# Designing an antibody Fv against a PRC-barrel domain-containing protein

The target is a PRC-barrel domain-containing protein, or one domain of it: MMNISEFQMKDVVDVSNGKKLGSIGDIDINVTNGKIQAIIIGGSGRVLGFFGKEEEILIPWRNIVKIGEDVILVRLS

The starting Fv, with heavy chain (HC) and light chain (LC) each numbered sequentially: VH: QLQLQESGPGLVKPSETLTLTCTVSGGSISSQYYFWVWIRQPPGKGLEWIGHINILGYTKYNPSLKSRVTVSVDTSKNQFSLKLNSVAATDTALYYCARGVRRRGSASADIWGQGTLVTVSS VL: QSALTQPASVSGSPGQSITISCTGTSSDVGAYDGFSWYQQHPGKAPELMIYKVSTRPSGVSDRFSGSKSGNTASLTISGLQAEDEADYYCSSNLGTTRLVFGGGTKLTVL

Here is the predicted structure of the unmutated complex.
Amino acid sequence: MMNISEFQMKDVVDVSNGKKLGSIGDIDINVTNGKIQAIIIGGSGRVLGFFGKEEEILIPWRNIVKIGEDVILVRLS
Amino acid sequence: QLQLQESGPGLVKPSETLTLTCTVSGGSISSQYYFWVWIRQPPGKGLEWIGHINILGYTKYNPSLKSRVTVSVDTSKNQFSLKLNSVAATDTALYYCARGVRRRGSASADIWGQGTLVTVSS
Amino acid sequence: QSALTQPASVSGSPGQSITISCTGTSSDVGAYDGFSWYQQHPGKAPELMIYKVSTRPSGVSDRFSGSKSGNTASLTISGLQAEDEADYYCSSNLGTTRLVFGGGTKLTVL
Repeated sequence: MMNISEFQMKDVVDVSNGKKLGSIGDIDINVTNGKIQAIIIGGSGRVLGFFGKEEEILIPWRNIVKIGEDVILVRLS
Repeated sequence: QLQLQESGPGLVKPSETLTLTCTVSGGSISSQYYFWVWIRQPPGKGLEWIGHINILGYTKYNPSLKSRVTVSVDTSKNQFSLKLNSVAATDTALYYCARGVRRRGSASADIWGQGTLVTVSS
Repeated sequence: QSALTQPASVSGSPGQSITISCTGTSSDVGAYDGFSWYQQHPGKAPELMIYKVSTRPSGVSDRFSGSKSGNTASLTISGLQAEDEADYYCSSNLGTTRLVFGGGTKLTVL
């Protein structure tokens, strides 16, 4: 079981090129079934997004390859 | 400058399927930052969001239309499309495509096409 | 009935300030954040004027300002001009990824 703060602390990395995309700022949840539909990267305005773009990246849950201790691996291509 | 242009039939018969295409020029549809939106406006009425898709295939649809609507992307043609099944007179509207973006938790459509009128009539 | 309620019309004289309201209902949305405003002149596509309650895109006059109190967003147009006569739509995202429009407000400049 992982809480949201632990989830948000991880770096999100694109497996196709090794590029660090940022951290999870929000999630999209289907409230009818409680399932996470997507993760939303960046744009939180909170804390440590100092030099990031204000535009956010929405990544479908199915594009997550692995949730590691320090990183979340996603496939964007 | 990024531009969007709707294309498709101006007249569709009831019970048939409406298919519209939006061509993106002056930039690539293949961006992880944007989603591609369909919005319509019946004559003399307000704006109604139909649905949208991002390049990773994540879709959302207006619940009132969800059973009849499909939005898709064709990256090779730099286009995205709307399919609306089983049309009726109430589907007569000006149809817009738009570029959507989510900024700091706010979703908005920051670039719009000119719109194309679709009439559903026998 | 729309989840976002706007007055059907507002009017003002050149040089005045006017305010258009947009109030969310409680039925479909847990929080009414991320309000945006669009201007639509007759025969033209809508144009984004304000996003994230109060942020103006590049190229939008600073006569347009946005604010929010509770579940009501407001668009204020100062120094009203004839070309401001148009329809105005608010929008908000329901949850994180949907897009809901208000019913629209016709602004008349007298």

All structures and outcomes here are computed predictions, and none has been tested by experiment.

1. HC Y33 rests against target K53, E55 and I57. What does HC Y33->H do? It scores below its parent, the best design so far. The histidine keeps only target I57, suggesting that the smaller ring cannot span this patch.

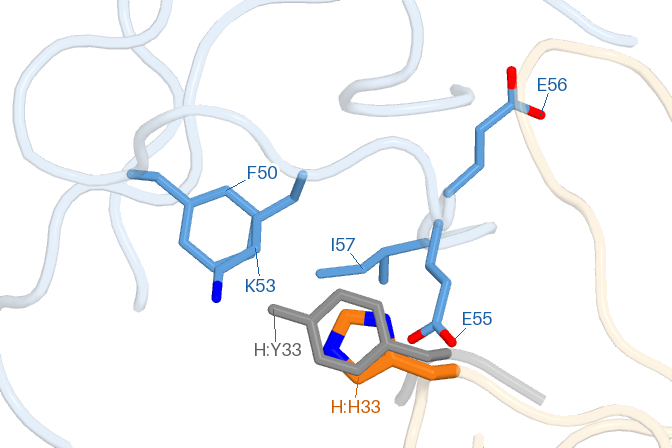
HC Y33->H near target K53, E55 and I57, with the old side chain gray, the new one orange and target residues blue. Each close-up shows one of several predicted models, with close polar atoms joined by dashes; the discussion ignores those that don't recur across predictions.

2. HC Y34 has no consistent contact with the target. How does HC Y34->K fare? Predicted affinity rises, and the change is carried forward. The lysine forms a salt bridge with target E55, which probably outweighs the loss of hydrogen bonds from LC Y51 and LC T96.

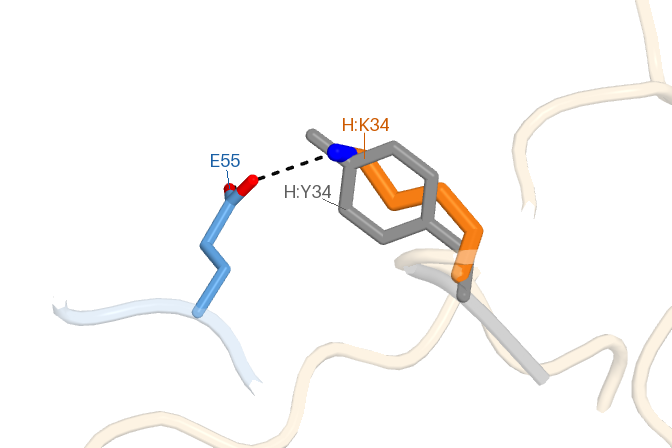
HC Y34->K beside target E55.

3. The backbone of HC G105 hydrogen-bonds to target E56, while LC T97 touches target D28 and L58. What follows from HC G105->Y with LC T97->K? The pair is expected to hurt. The lysine makes salt bridges with target D26 and E56, but the tyrosine loses the backbone bond, and HC R103 lets go of target E55. A disturbed HC loop may be responsible, though the changes are not separated.

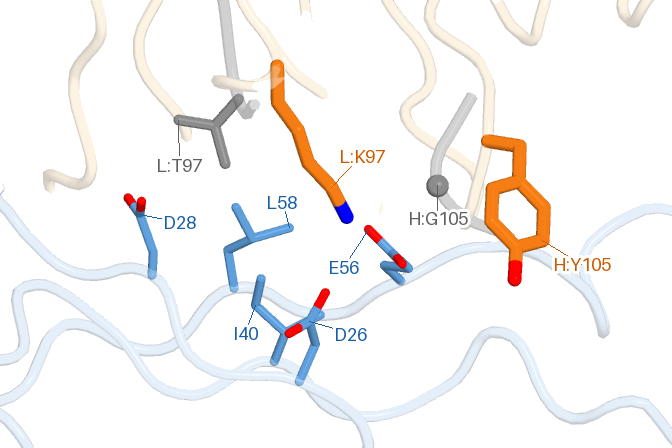
HC G105->Y and LC T97->K with target D26, D28, E56 and L58.

4. HC Y33 covers target K53, E55 and I57, and HC K60 forms a salt bridge with target D28. What happens with HC Y33->L and HC K60->D? Predicted affinity falls. The leucine meets target F51 and I57 only, and the aspartate finds no lasting partner. Repulsion from target D28 and loss of the aromatic ring could each contribute.

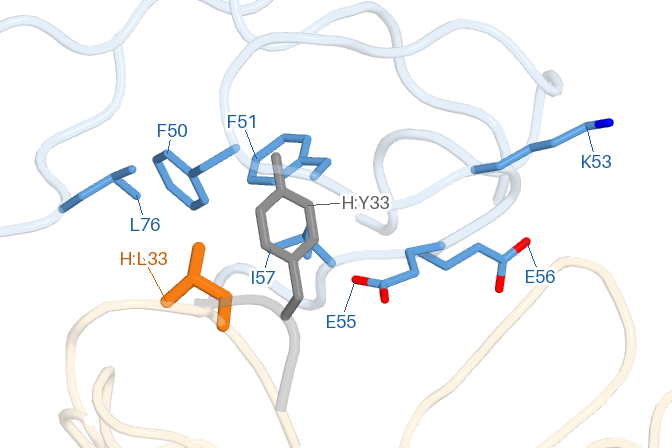
HC Y33->L among target F51, K53, E55 and I57.

5. HC R103 lies along target E54 and E55, pairing with their charges. Where does HC R103->H place the design? It scores below the parent. Histidine still touches the glutamates but forms no salt bridges, and neighboring HC R104 loses its backbone bond to target E54. A shorter, mostly neutral side chain probably suits this acidic loop less well.

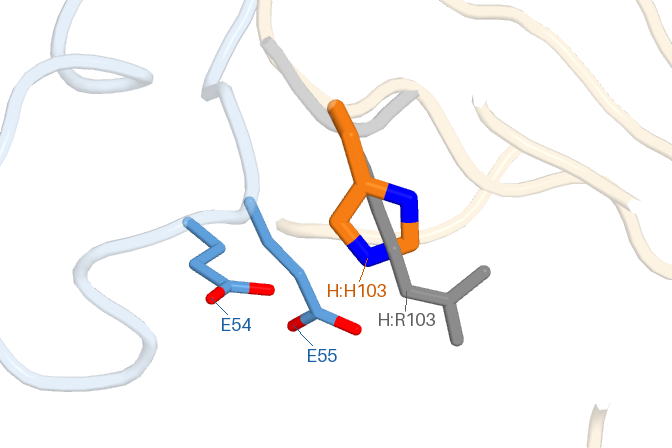
HC R103->H beside target E54 and E55.

6. HC Y33 contacts target K53, E55 and I57, while HC R102 holds target E56 through packing, a salt bridge and a bond between backbones. What comes of HC Y33->F with HC R102->L? This step is expected to hurt. Phenylalanine trades target K53 for F51. Leucine keeps the backbone bond and reaches target I40 but cannot form the salt bridge. The missing hydroxyl, the missing charge or both may matter.

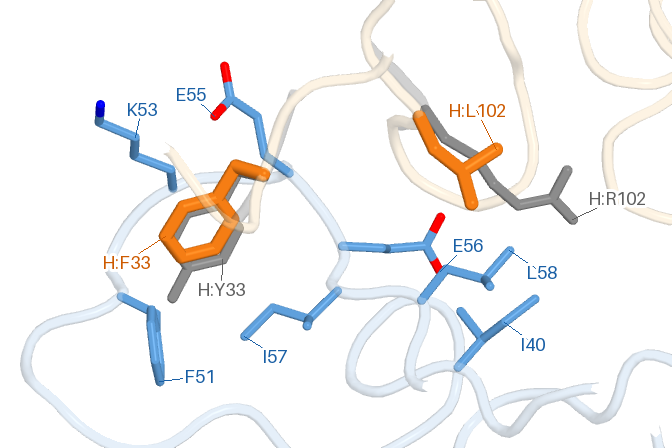
HC Y33->F and HC R102->L with target I40, F51, K53 and E56.

7. HC R102 engages target E56 through both backbone and side chain. What does HC R102->N do alone? Predicted affinity falls sharply. The Fv can no longer be placed reliably on the target, so no new contacts can be read. Arginine's reach and charge likely anchor this part of the interface.

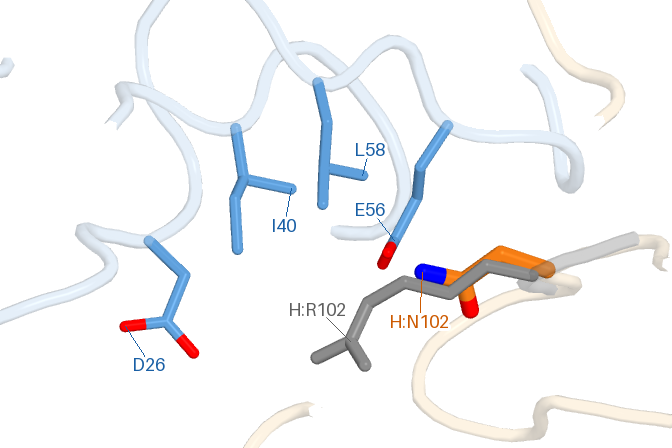
HC R102->N, overlaid on the parent's pose, near target D26, I40, E56 and L58.

8. HC Q32 only grazes target E56, I57 and L76, and LC K52 has a salt bridge to target E54. How do HC Q32->I and LC K52->H fare together? The variant scores above the parent and replaces it. Isoleucine settles against target I57, while histidine makes no stable contact and HC R103 loses its salt bridges. Better hydrophobic packing may offset those losses, but neither change can be credited alone.

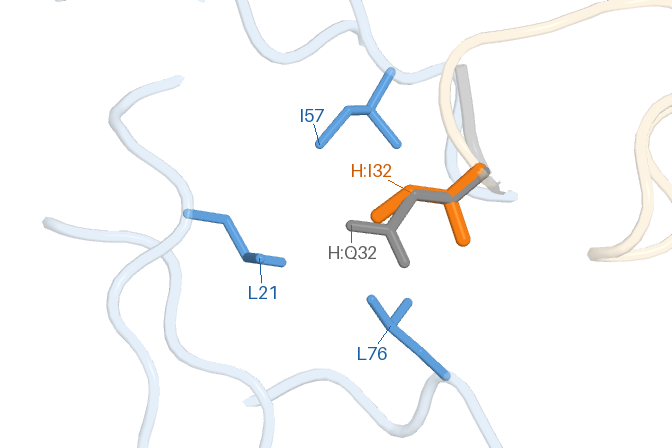
HC Q32->I near target L21, I57 and L76.

9. HC N54 hydrogen-bonds to the backbone of target L58. What is the effect of HC N54->D? The change is expected to hurt. Aspartate touches target L58 without bonding to it, and HC R102 loses its salt bridge. Asparagine's amide can donate a hydrogen bond whereas a carboxylate cannot, which probably explains the difference.

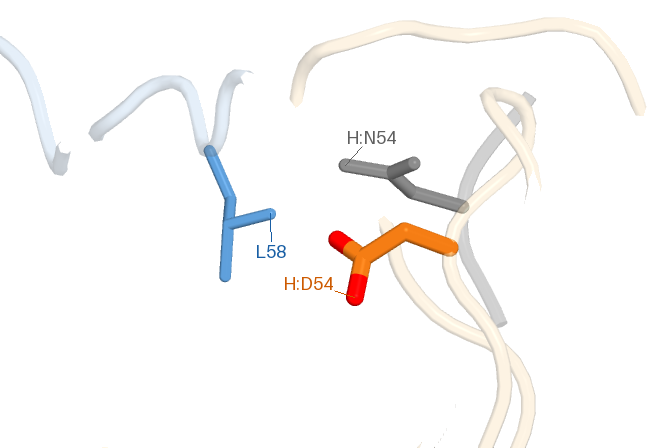
HC N54->D beside target L58.

10. HC G105 uses its backbone to bond with target E56. What does HC G105->H bring? Predicted affinity stays about level, and the parent is retained. Histidine preserves that bond, leans against target G43 and hydrogen-bonds to its backbone. There seems to be room for this side chain, although its added contacts yield no clear gain.

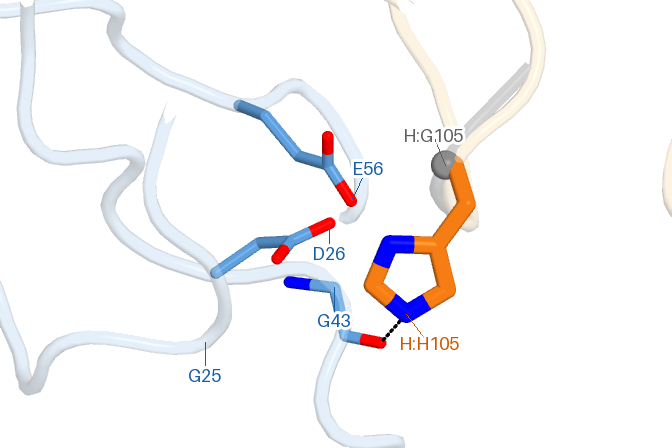
HC G105->H near target G43 and E56.

11. HC L56 nestles among target I59, P60 and L76, and LC T97 meets target D28 and L58. How does HC L56->Q with LC T97->D compare? It scores below the parent. Glutamine gives up target I59 and adds hydrogen bonds to target N63 and the L76 backbone, while aspartate disengages. Repulsion near target D28 or a polar group in a hydrophobic patch could be the cost.

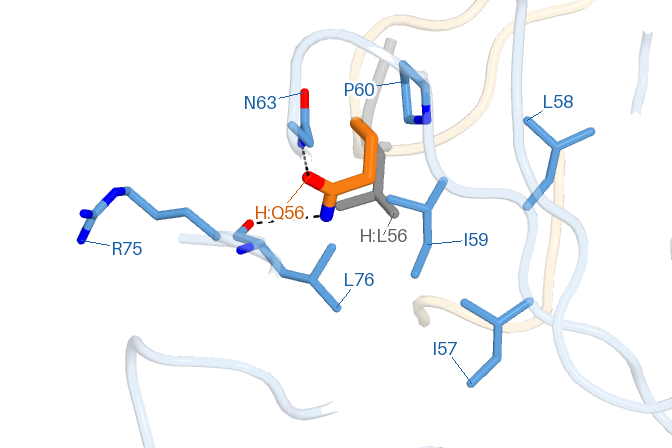
HC L56->Q among target I59, P60, N63 and L76.

12. HC Y33 still spans target K53, E55 and I57. What about HC Y33->I? Predicted affinity falls. Only the contact with target E55 survives. Histidine, leucine, phenylalanine and isoleucine all lose target K53, suggesting that it takes tyrosine's full length to cover the patch.

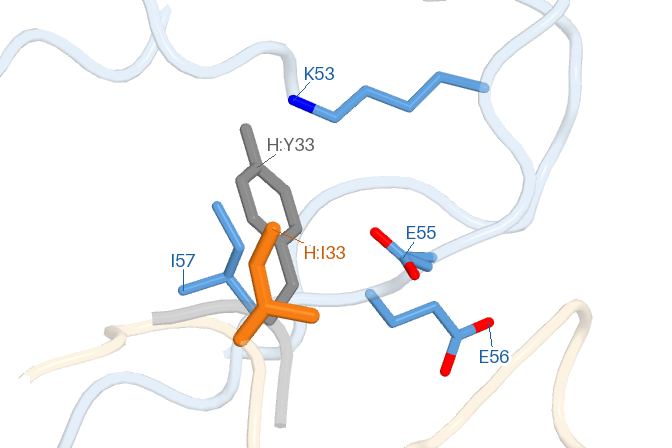
HC Y33->I with target K53, E55 and I57.

13. HC L56 sits against target I59, P60 and L76. What results from HC L56->P? Predicted affinity rises, and this becomes the parent. Proline retains target L76 and gains a backbone hydrogen bond to target N63, while HC R103 recovers its salt bridge with target E55. The rigid ring may hold the binder's loop in a favorable shape, making up for reduced packing.

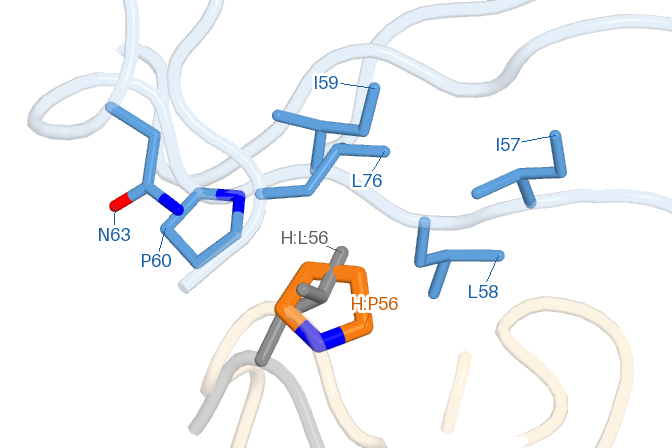
HC L56->P among target I59, P60, N63 and L76.

14. HC I32 contacts target I57 and L76, and HC I55 just brushes target L76. What do HC I32->Y and HC I55->L do? Together they are expected to hurt. Both new residues keep the same partners, so local contacts do not explain the result. Elsewhere, HC K60 loses its salt bridge to target D28, which may contribute.

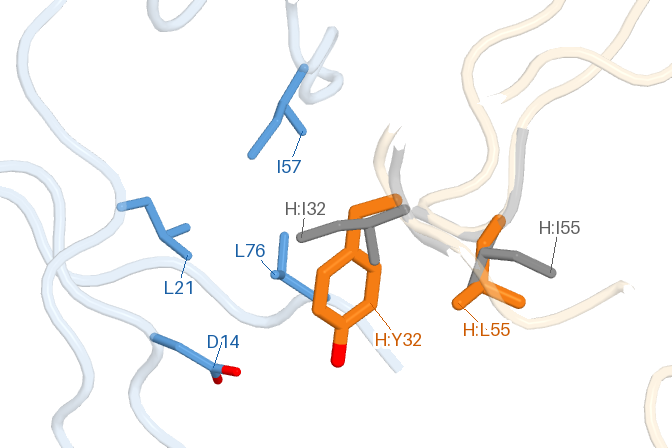
HC I32->Y and HC I55->L near target I57 and L76.

15. HC N54 maintains its hydrogen bond to the target L58 backbone. How does HC N54->H turn out? It scores far below the parent. As with aspartate, contact remains but the bond disappears. HC F35 also loses target L58, and HC P56 its bond to target N63, so the bulkier ring may displace its neighbors.

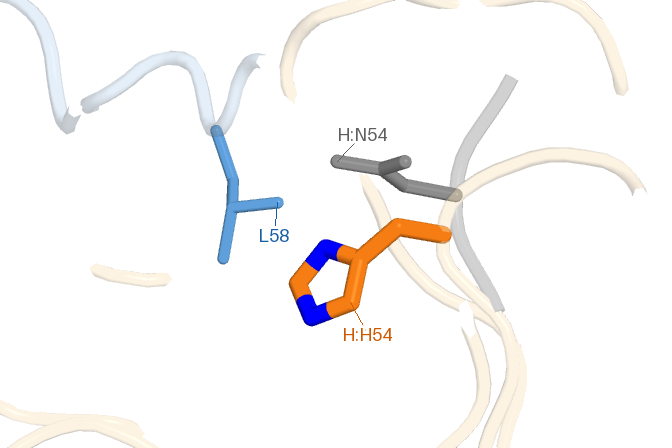
HC N54->H beside target L58.

16. HC I32 lies against target I57 and L76, while HC P56 touches target L76 and bonds to target N63. What happens with HC I32->Y and HC P56->A? Predicted affinity falls steeply. Tyrosine adds hydrogen bonds to target D14 and N17 and contacts with target K19 and L21. Alanine keeps the backbone bond but loses target L76. The contacts hardly explain so large a drop, though lost rigidity or tyrosine's bulk might.

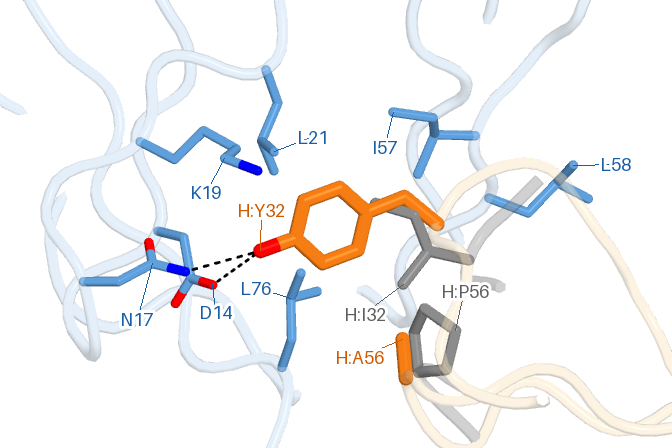
HC I32->Y and HC P56->A with target D14, N17, K19, L21, I57 and L76.

The best design comes from step 13 and carries HC Q32->I, HC Y34->K, HC L56->P and LC K52->H. It scores far above the start, and its interface is predicted with confidence.

Its sequence: VH: QLQLQESGPGLVKPSETLTLTCTVSGGSISSIYKFWVWIRQPPGKGLEWIGHINIPGYTKYNPSLKSRVTVSVDTSKNQFSLKLNSVAATDTALYYCARGVRRRGSASADIWGQGTLVTVSS VL: QSALTQPASVSGSPGQSITISCTGTSSDVGAYDGFSWYQQHPGKAPELMIYHVSTRPSGVSDRFSGSKSGNTASLTISGLQAEDEADYYCSSNLGTTRLVFGGGTKLTVL

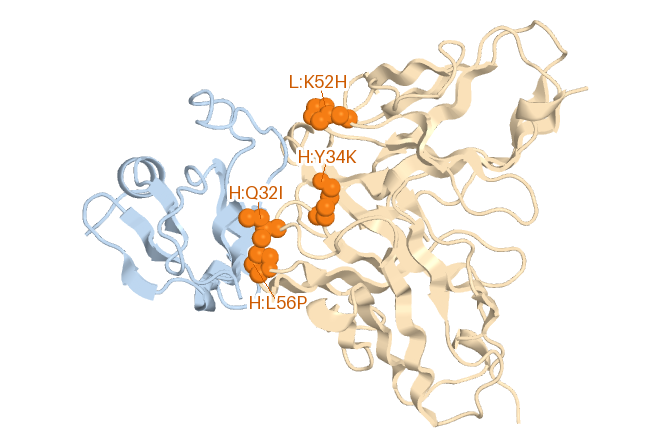
The final complex, with the target pale blue, the binder pale orange and side chains that differ from the start as orange spheres.

Against this target, the predictions favor an interface carried mainly by the heavy chain, with positive side chains facing acidic ones. HC K34, HC R102, HC R103 and HC R104 meet the target's E54–E56 loop, and HC K60 pairs with target D28. Along the target strand from I57 to P60 and at nearby L76, they favor tyrosine at HC 33, a small hydrogen-bond-donating amide at HC 54 and proline at HC 56. Isoleucine at HC 32 and threonine at LC 97 also look suitable, although their support, like that for HC K60, comes only from paired changes.

The predictions argue against removing the arginines at HC 102 and HC 103, shortening HC Y33 or breaking the bond from HC N54 to the target backbone. More tentatively, they disfavor acidic residues near target D28 and tyrosine at HC 32.